The target was the cellobiose-specific IIA component of a Spiroplasma PTS system, or possibly one domain of it.

Target sequence: MNKEKLEEISMGLISNSGMAKSSAMMAIQAAKEKKWSEADQLIKEAQESLATAGQIHMEVIAEEAKGNPINFSPLYMHSEDQMITAQLAVEMAVEIIYLHKNK

Starting nanobody, numbered sequentially along the chain: QVQLVESGGGLVQAGGSLRLSCAASGFISSIFDMGWYRQAPGKEREFVAAINWSSGITYYADSVKGRFTISRDNAKNTVYLQMNSLKPEDTAVYYCAVVAISFSSGLRFLAYWGQGTQVTVSS

Here is the predicted structure of the unmutated complex.
Amino acid sequence: MNKEKLEEISMGLISNSGMAKSSAMMAIQAAKEKKWSEADQLIKEAQESLATAGQIHMEVIAEEAKGNPINFSPLYMHSEDQMITAQLAVEMAVEIIYLHKNK
Amino acid sequence: QVQLVESGGGLVQAGGSLRLSCAASGFISSIFDMGWYRQAPGKEREFVAAINWSSGITYYADSVKGRFTISRDNAKNTVYLQMNSLKPEDTAVYYCAVVAISFSSGLRFLAYWGQGTQVTVSS
Repeated sequence: MNKEKLEEISMGLISNSGMAKSSAMMAIQAAKEKKWSEADQLIKEAQESLATAGQIHMEVIAEEAKGNPINFSPLYMHSEDQMITAQLAVEMAVEIIYLHKNK
Repeated sequence: QVQLVESGGGLVQAGGSLRLSCAASGFISSIFDMGWYRQAPGKEREFVAAINWSSGITYYADSVKGRFTISRDNAKNTVYLQMNSLKPEDTAVYYCAVVAISFSSGLRFLAYWGQGTQVTVSS
């Protein structure tokens, strides 16, 4: 995989991870204001962004399996970490919303 | 040792359905995604569908959206692929895959692969 393609993939992972985190934080705020339908929709949007990032990531895994390993890239490693942290943020947001709904 | 055991492949007519399953053993707690890839004769292995193990979020290749459904049983470390409205172009060897995070590899993603199961869709 060439350098330009790996940068494009990395930016796709970062962007979708960032959108997921943003939607998760907005969902928590909506829940604090008791806007339950808005909070649920924002979680759905966060999950869709995570699904897009997951699809991109699985295609990189397929490239490595073909014997086309990716070269060392701090940007790509950063992008994978952003995806993992975004998943955690969304999972935590779901739990926080649950707690607000059941006070 | 990590083992992936696939089943459910076979021959089916176009428009038909098949259900694949894959059981993972020897994993402890590091499964991130589990899913399916496929490789048709003369083609590169391509992503089909996966499910994130902790969240249950699913994702699909565009070519199978609306026709294939992935699901899981976390207690059995098993993933299922329900393939509906099958087309001749779905003919391939289907590989189960686990994507895991390993602390010993510095939190890198590692892929584990099954042996593959043949799916043949006749016209």

All structures and binding effects described here were predicted by computation rather than measured.

## Mutant 1

Given F32T and S55R, the binder was predicted to bind far worse. In the starting design, CDR1 Phe32 lay against target Met83, Ile84 and Gln87, and CDR2 Ser55 against target Glu91. The mutant could not be placed reliably, so any attraction between arginine and that glutamate remained conjecture.

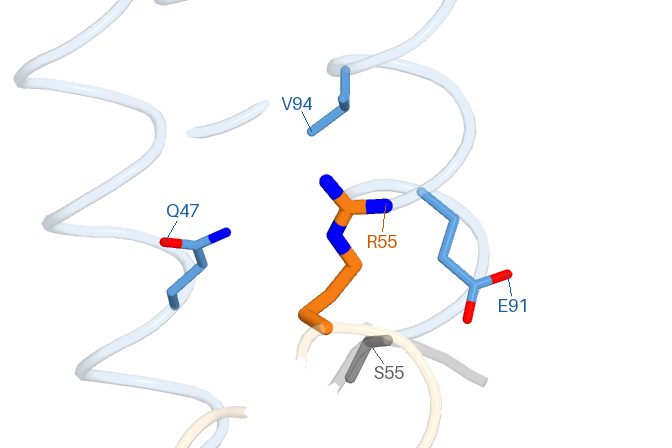
S55R near target Gln47, Glu91 and Val94, with the old side chain gray, the new one orange and target residues blue. Here and below, any dashes link polar atoms that lie close in one sampled model; only those that persist from model to model count as bonds in the text.

## Mutant 2

The F32L/F109L mutant was modelled as a severely compromised binder. Leu32 only grazed the former partners of Phe32. In CDR3, Phe109 had met target His57, Glu80, Met83 and Ile84, whereas leucine kept only Glu80 and Ile84. Leucine, though hydrophobic, apparently lacked the reach of these rings.

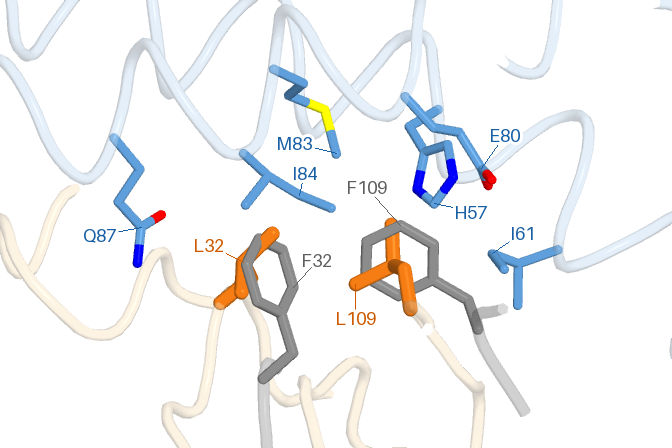
F32L and F109L with target His57, Ile61, Glu80, Met83, Ile84 and Gln87.

## Mutant 3

With S54G and T58S in CDR2, predicted affinity was lower. Binder Ser54 had hydrogen-bonded to target Gln87 and Glu91, and glycine, having no hydroxyl, kept neither bond. Binder position 58 lost only a marginal contact with target Ala51, making the missing bonds the likelier explanation.

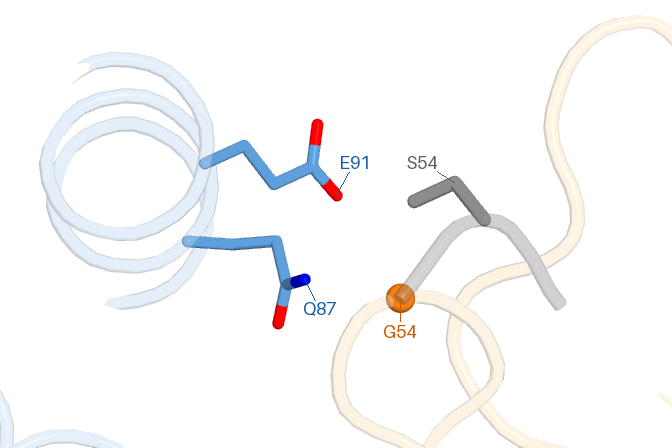
S54G beside target Gln87 and Glu91.

## Mutant 4

The D33N/F109L mutant was expected to lose affinity. CDR1 Asp33 had only brushed target Met58, and asparagine remained peripheral, near Gly54 and Met58. Binder Leu109 again fell short of target Met83, a plausible source of the loss.

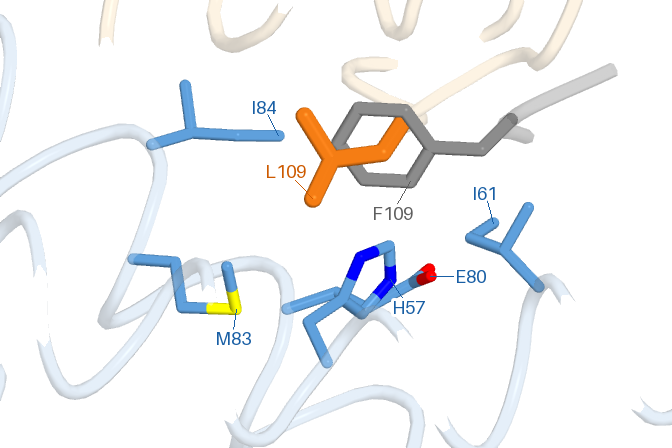
F109L with target His57, Ile61, Glu80, Met83 and Ile84.

## Mutant 5

After N52T and Y59Q, the binder's predicted hold was far looser, and no dependable pose emerged. In CDR2, Asn52 had hydrogen-bonded to target Gln87, while Tyr59 covered target Ala51, Gly54, Gln55 and Met58. The shorter threonine or the loss of the flat ring could have been responsible.

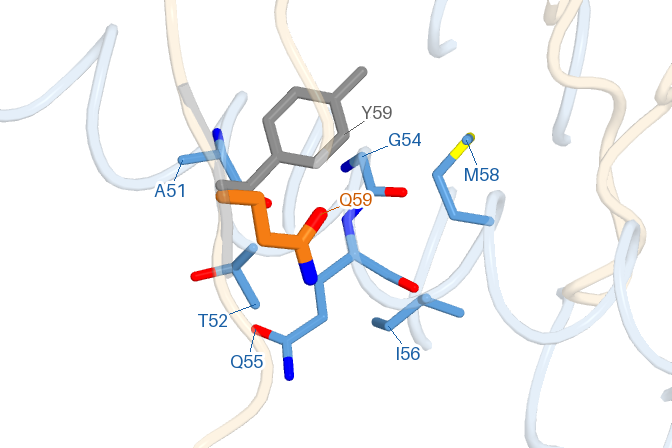
Y59Q, laid onto the earlier design's pose, with target Ala51, Thr52, Gly54, Gln55 and Met58.

## Mutant 6

D33N and F103R made the binder stickier in the prediction, and this mutant became the running best. Binder Asn33 now rested against target Met58, perhaps because a neutral amide tolerated that nonpolar neighbor better than a carboxylate. Binder Phe47 also reached target Glu59. CDR3 position 103 made no lasting contact as either residue, so the contacts could not reveal its contribution.

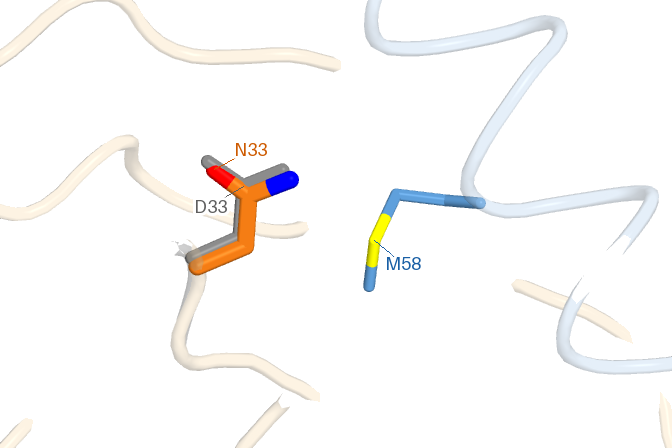
D33N beside target Met58.

## Mutant 7

Given A50S and Y59F, the binder was predicted to bind far better, and both swaps were carried forward. CDR2 Ala50 had leaned on target Met58, whereas the serine hydroxyl hydrogen-bonded to Gln55. Binder Phe59 kept target Ala51 and Gln55 but left Gly54 and Met58.

The pose also shifted. Binder Phe32 exchanged target Ile84 for Leu50 and Gly54, and binder Asn33 formed a hydrogen bond to the Gly54 backbone, while binder Tyr37 lost its bond to the target Met58 backbone. This reseating may have produced the gain, which could not be assigned to either swap alone.

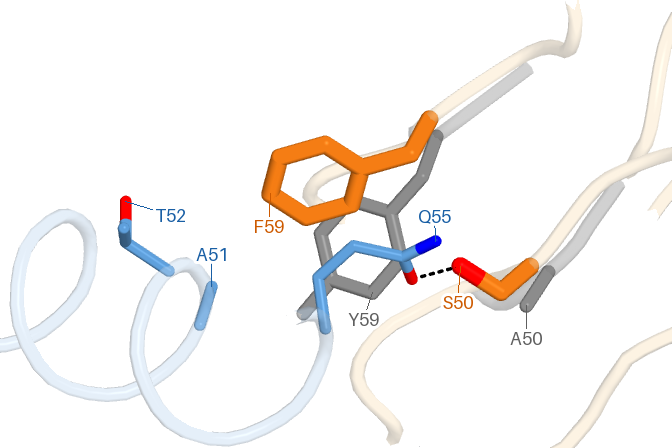
A50S and Y59F with target Ala51, Thr52 and Gln55, the old binder laid onto the new pose.

## Mutant 8

The F32G/F59I mutant was modelled as a greatly weakened binder, with no trustworthy placement. Binder Phe32 had spanned target Leu50, Gly54, Met83 and Gln87, and Phe59 had covered Ala51 and Gln55. Neither glycine nor branched isoleucine offered a ring's broad face.

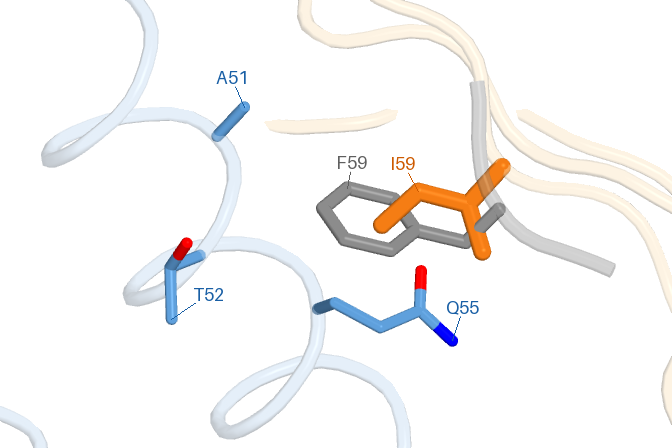
F59I with target Ala51, Thr52 and Gln55.

## Mutant 9

With F59Y and A111P, predicted affinity was much lower. Binder Tyr59 retained the phenylalanine's contacts and added a hydrogen bond to the target Thr52 backbone. CDR3 Pro111 touched target Ile61, as alanine had. These contacts did not explain the loss, although proline may have strained the loop.

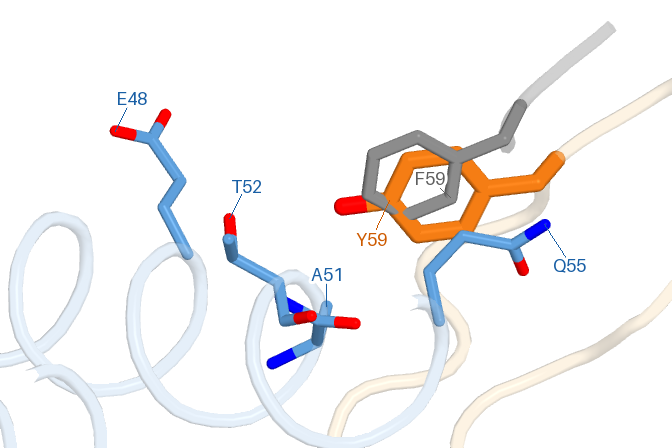
F59Y with target Glu48, Ala51, Thr52 and Gln55.

## Mutant 10

The F32L/S55E mutant was expected to lose much of its affinity. Of the phenylalanine's partners, binder Leu32 kept only a faint contact with target Gln87, and neighboring Asn33 lost its bond to target Gly54. Binder Glu55 added a hydrogen bond to target Gln47, which serine had merely touched, and binder Arg103 formed a salt bridge with target Glu91. These polar gains apparently could not replace the ring's packing.

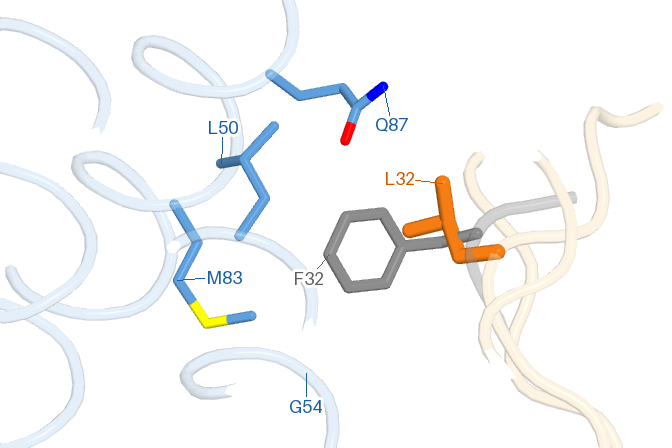
F32L with target Leu50, Gly54, Met83 and Gln87.

## Mutant 11

After S55L and F109L, the modelled grip was far looser than that of the running best. Binder position 55 moved from target Gln47 to Val90, and Leu109 gave up target His57 and Met83. Binder Phe32 and Asn33 both lost target Gly54, suggesting a disturbance beyond the swapped sites.

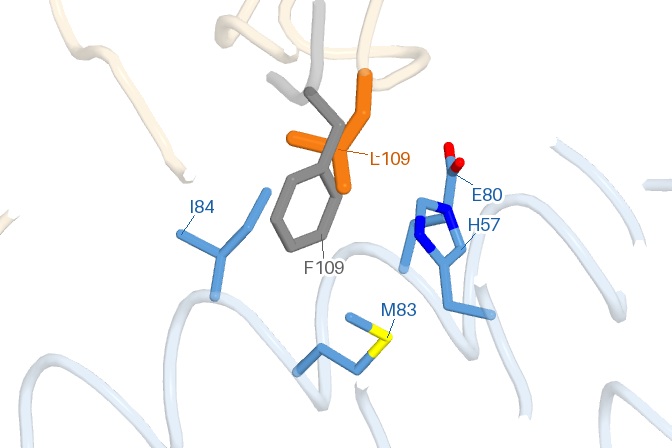
F109L with target His57, Glu80, Met83 and Ile84.

## Mutant 12

N33K and R108Y left the binder far less sticky in the prediction, and its position uncertain. Binder Asn33 had bonded to the target Gly54 backbone, while CDR3 Arg108 had only skimmed target Ile84. A long, charged lysine may have fitted poorly so close to the helix.

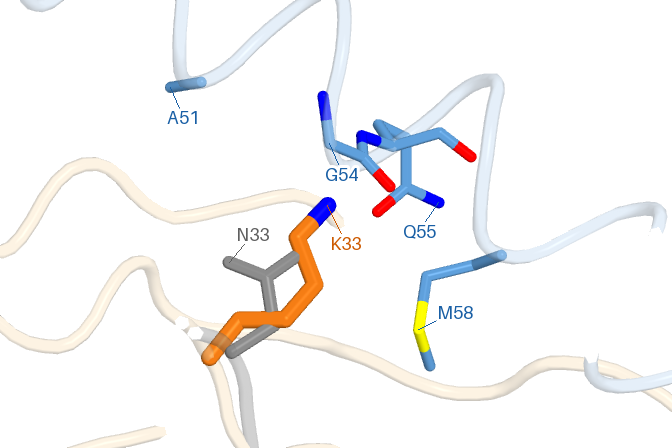
N33K, laid onto the earlier design's pose, with target Ala51, Gly54, Gln55 and Met58.

## Mutant 13

Given I101P and A111I in CDR3, the binder was predicted to bind far worse. Ile101 had touched target Ile84 and Gln87, but proline kept only Ile84. Ile111 still met target Ile61, while binder Trp113 lost that contact. Crowding there or altered loop geometry could have contributed.

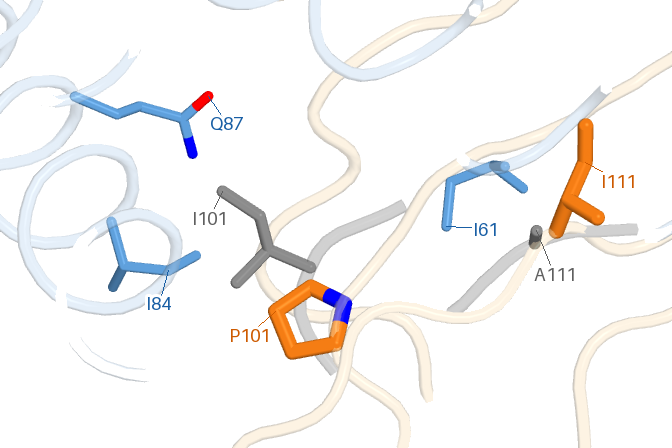
I101P and A111I with target Ile61, Ile84 and Gln87.

## Mutant 14

The I101V/F109R mutant was modelled as a weaker binder. The shorter binder Val101 kept target Ile84 but lost Gln87. Binder Arg109 made no stable contact, vacating the ring's site around target Met83 and Ile84, whose nonpolar side chains probably suited a charge poorly.

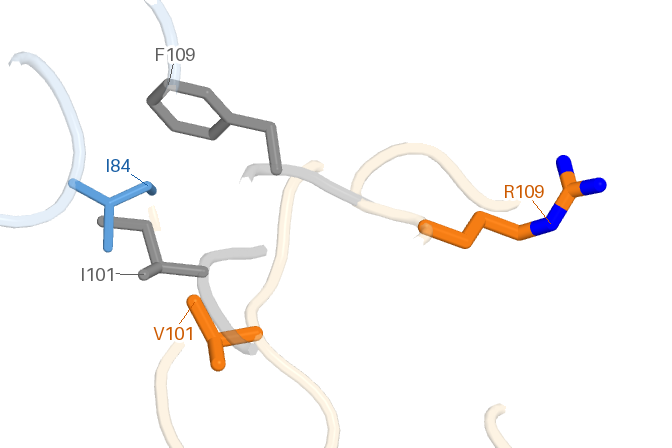
I101V and F109R near target Ile84, the old binder laid onto the new pose.

## Mutant 15

With I101V and F109A, predicted affinity was much lower. Binder Val101 hardly reached target Ile84, and Ala109 retained only that residue from the ring's partners, presumably leaving a gap. The contacts did not explain why alanine fared worse than arginine alongside the same valine.

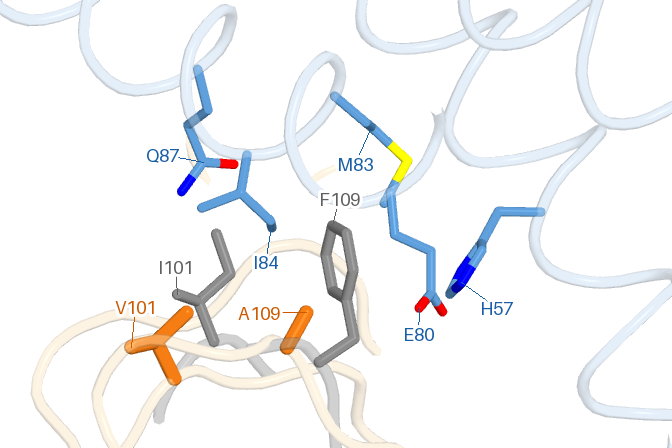
I101V and F109A with target His57, Glu80, Met83, Ile84 and Gln87.

## Mutant 16

The N33R/S50D mutant was expected to suffer a large loss of affinity and could not be positioned reliably. Binder Asn33 and Ser50 had hydrogen-bonded to target Gly54 and Gln55, respectively. Larger, charged replacements may have been difficult to bury against this helix.

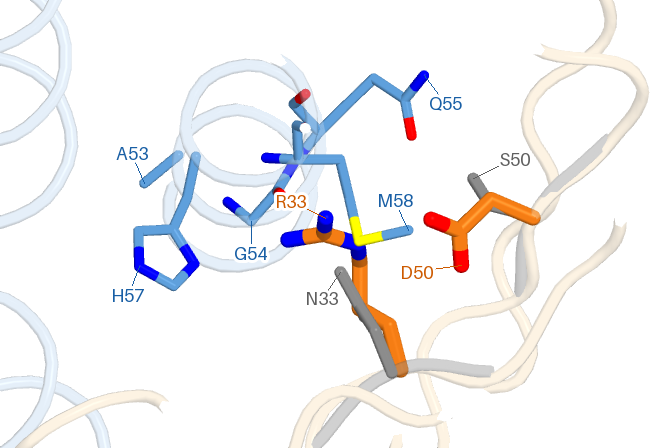
N33R and S50D, laid onto the earlier design's pose, with target Ala53, Gly54, Gln55, His57 and Met58.

## What the predictions favored

The best design overall was mutant 7, which carried D33N, A50S, Y59F and F103R. It was predicted to bind far better than the starting nanobody, through a confidently modelled interface.

Final sequence: QVQLVESGGGLVQAGGSLRLSCAASGFISSIFNMGWYRQAPGKEREFVASINWSSGITFYADSVKGRFTISRDNAKNTVYLQMNSLKPEDTAVYYCAVVAISRSSGLRFLAYWGQGTQVTVSS

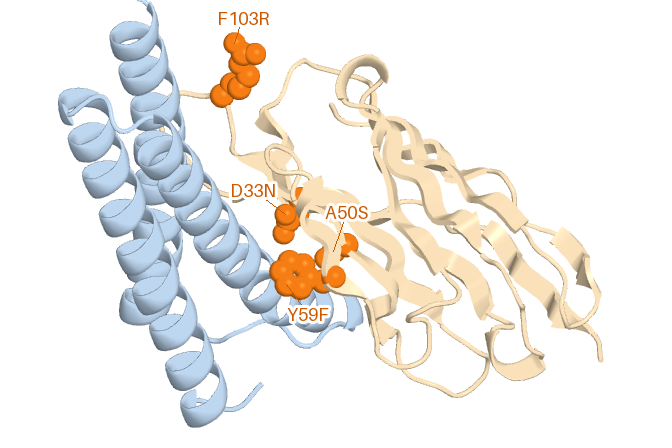
The final complex, with the target pale blue, the binder pale orange and side chains differing from the start as orange spheres.

Because swaps always came in pairs, preferences at single positions remained inferences. The clearest was for phenylalanine at binder positions 32 and 109, both against target Met83, with the former extending to Leu50, Gly54 and Gln87 and the latter to His57, Glu80 and Ile84. Every mutant replacing either ring fared worse, even with leucine.

Along the target helix bearing Ala51, Gly54 and Gln55, the predictions favored small, neutral hydrogen-bonding residues at binder positions 33 and 50, asparagine and serine, together with a ring at 59, phenylalanine in the best design. In CDR3, they favored retaining Ile101 against target Ile84 and Gln87, and the small Ala111 against target Ile61. Framework Tyr37, Phe47 and Trp113 added packing, and Glu44 a salt bridge to target Lys66, though none was varied.

The predictions disfavored mutants with long, charged side chains at binder position 33, proline at 101 or 111, or aromatic packing exchanged for peripheral polar contacts.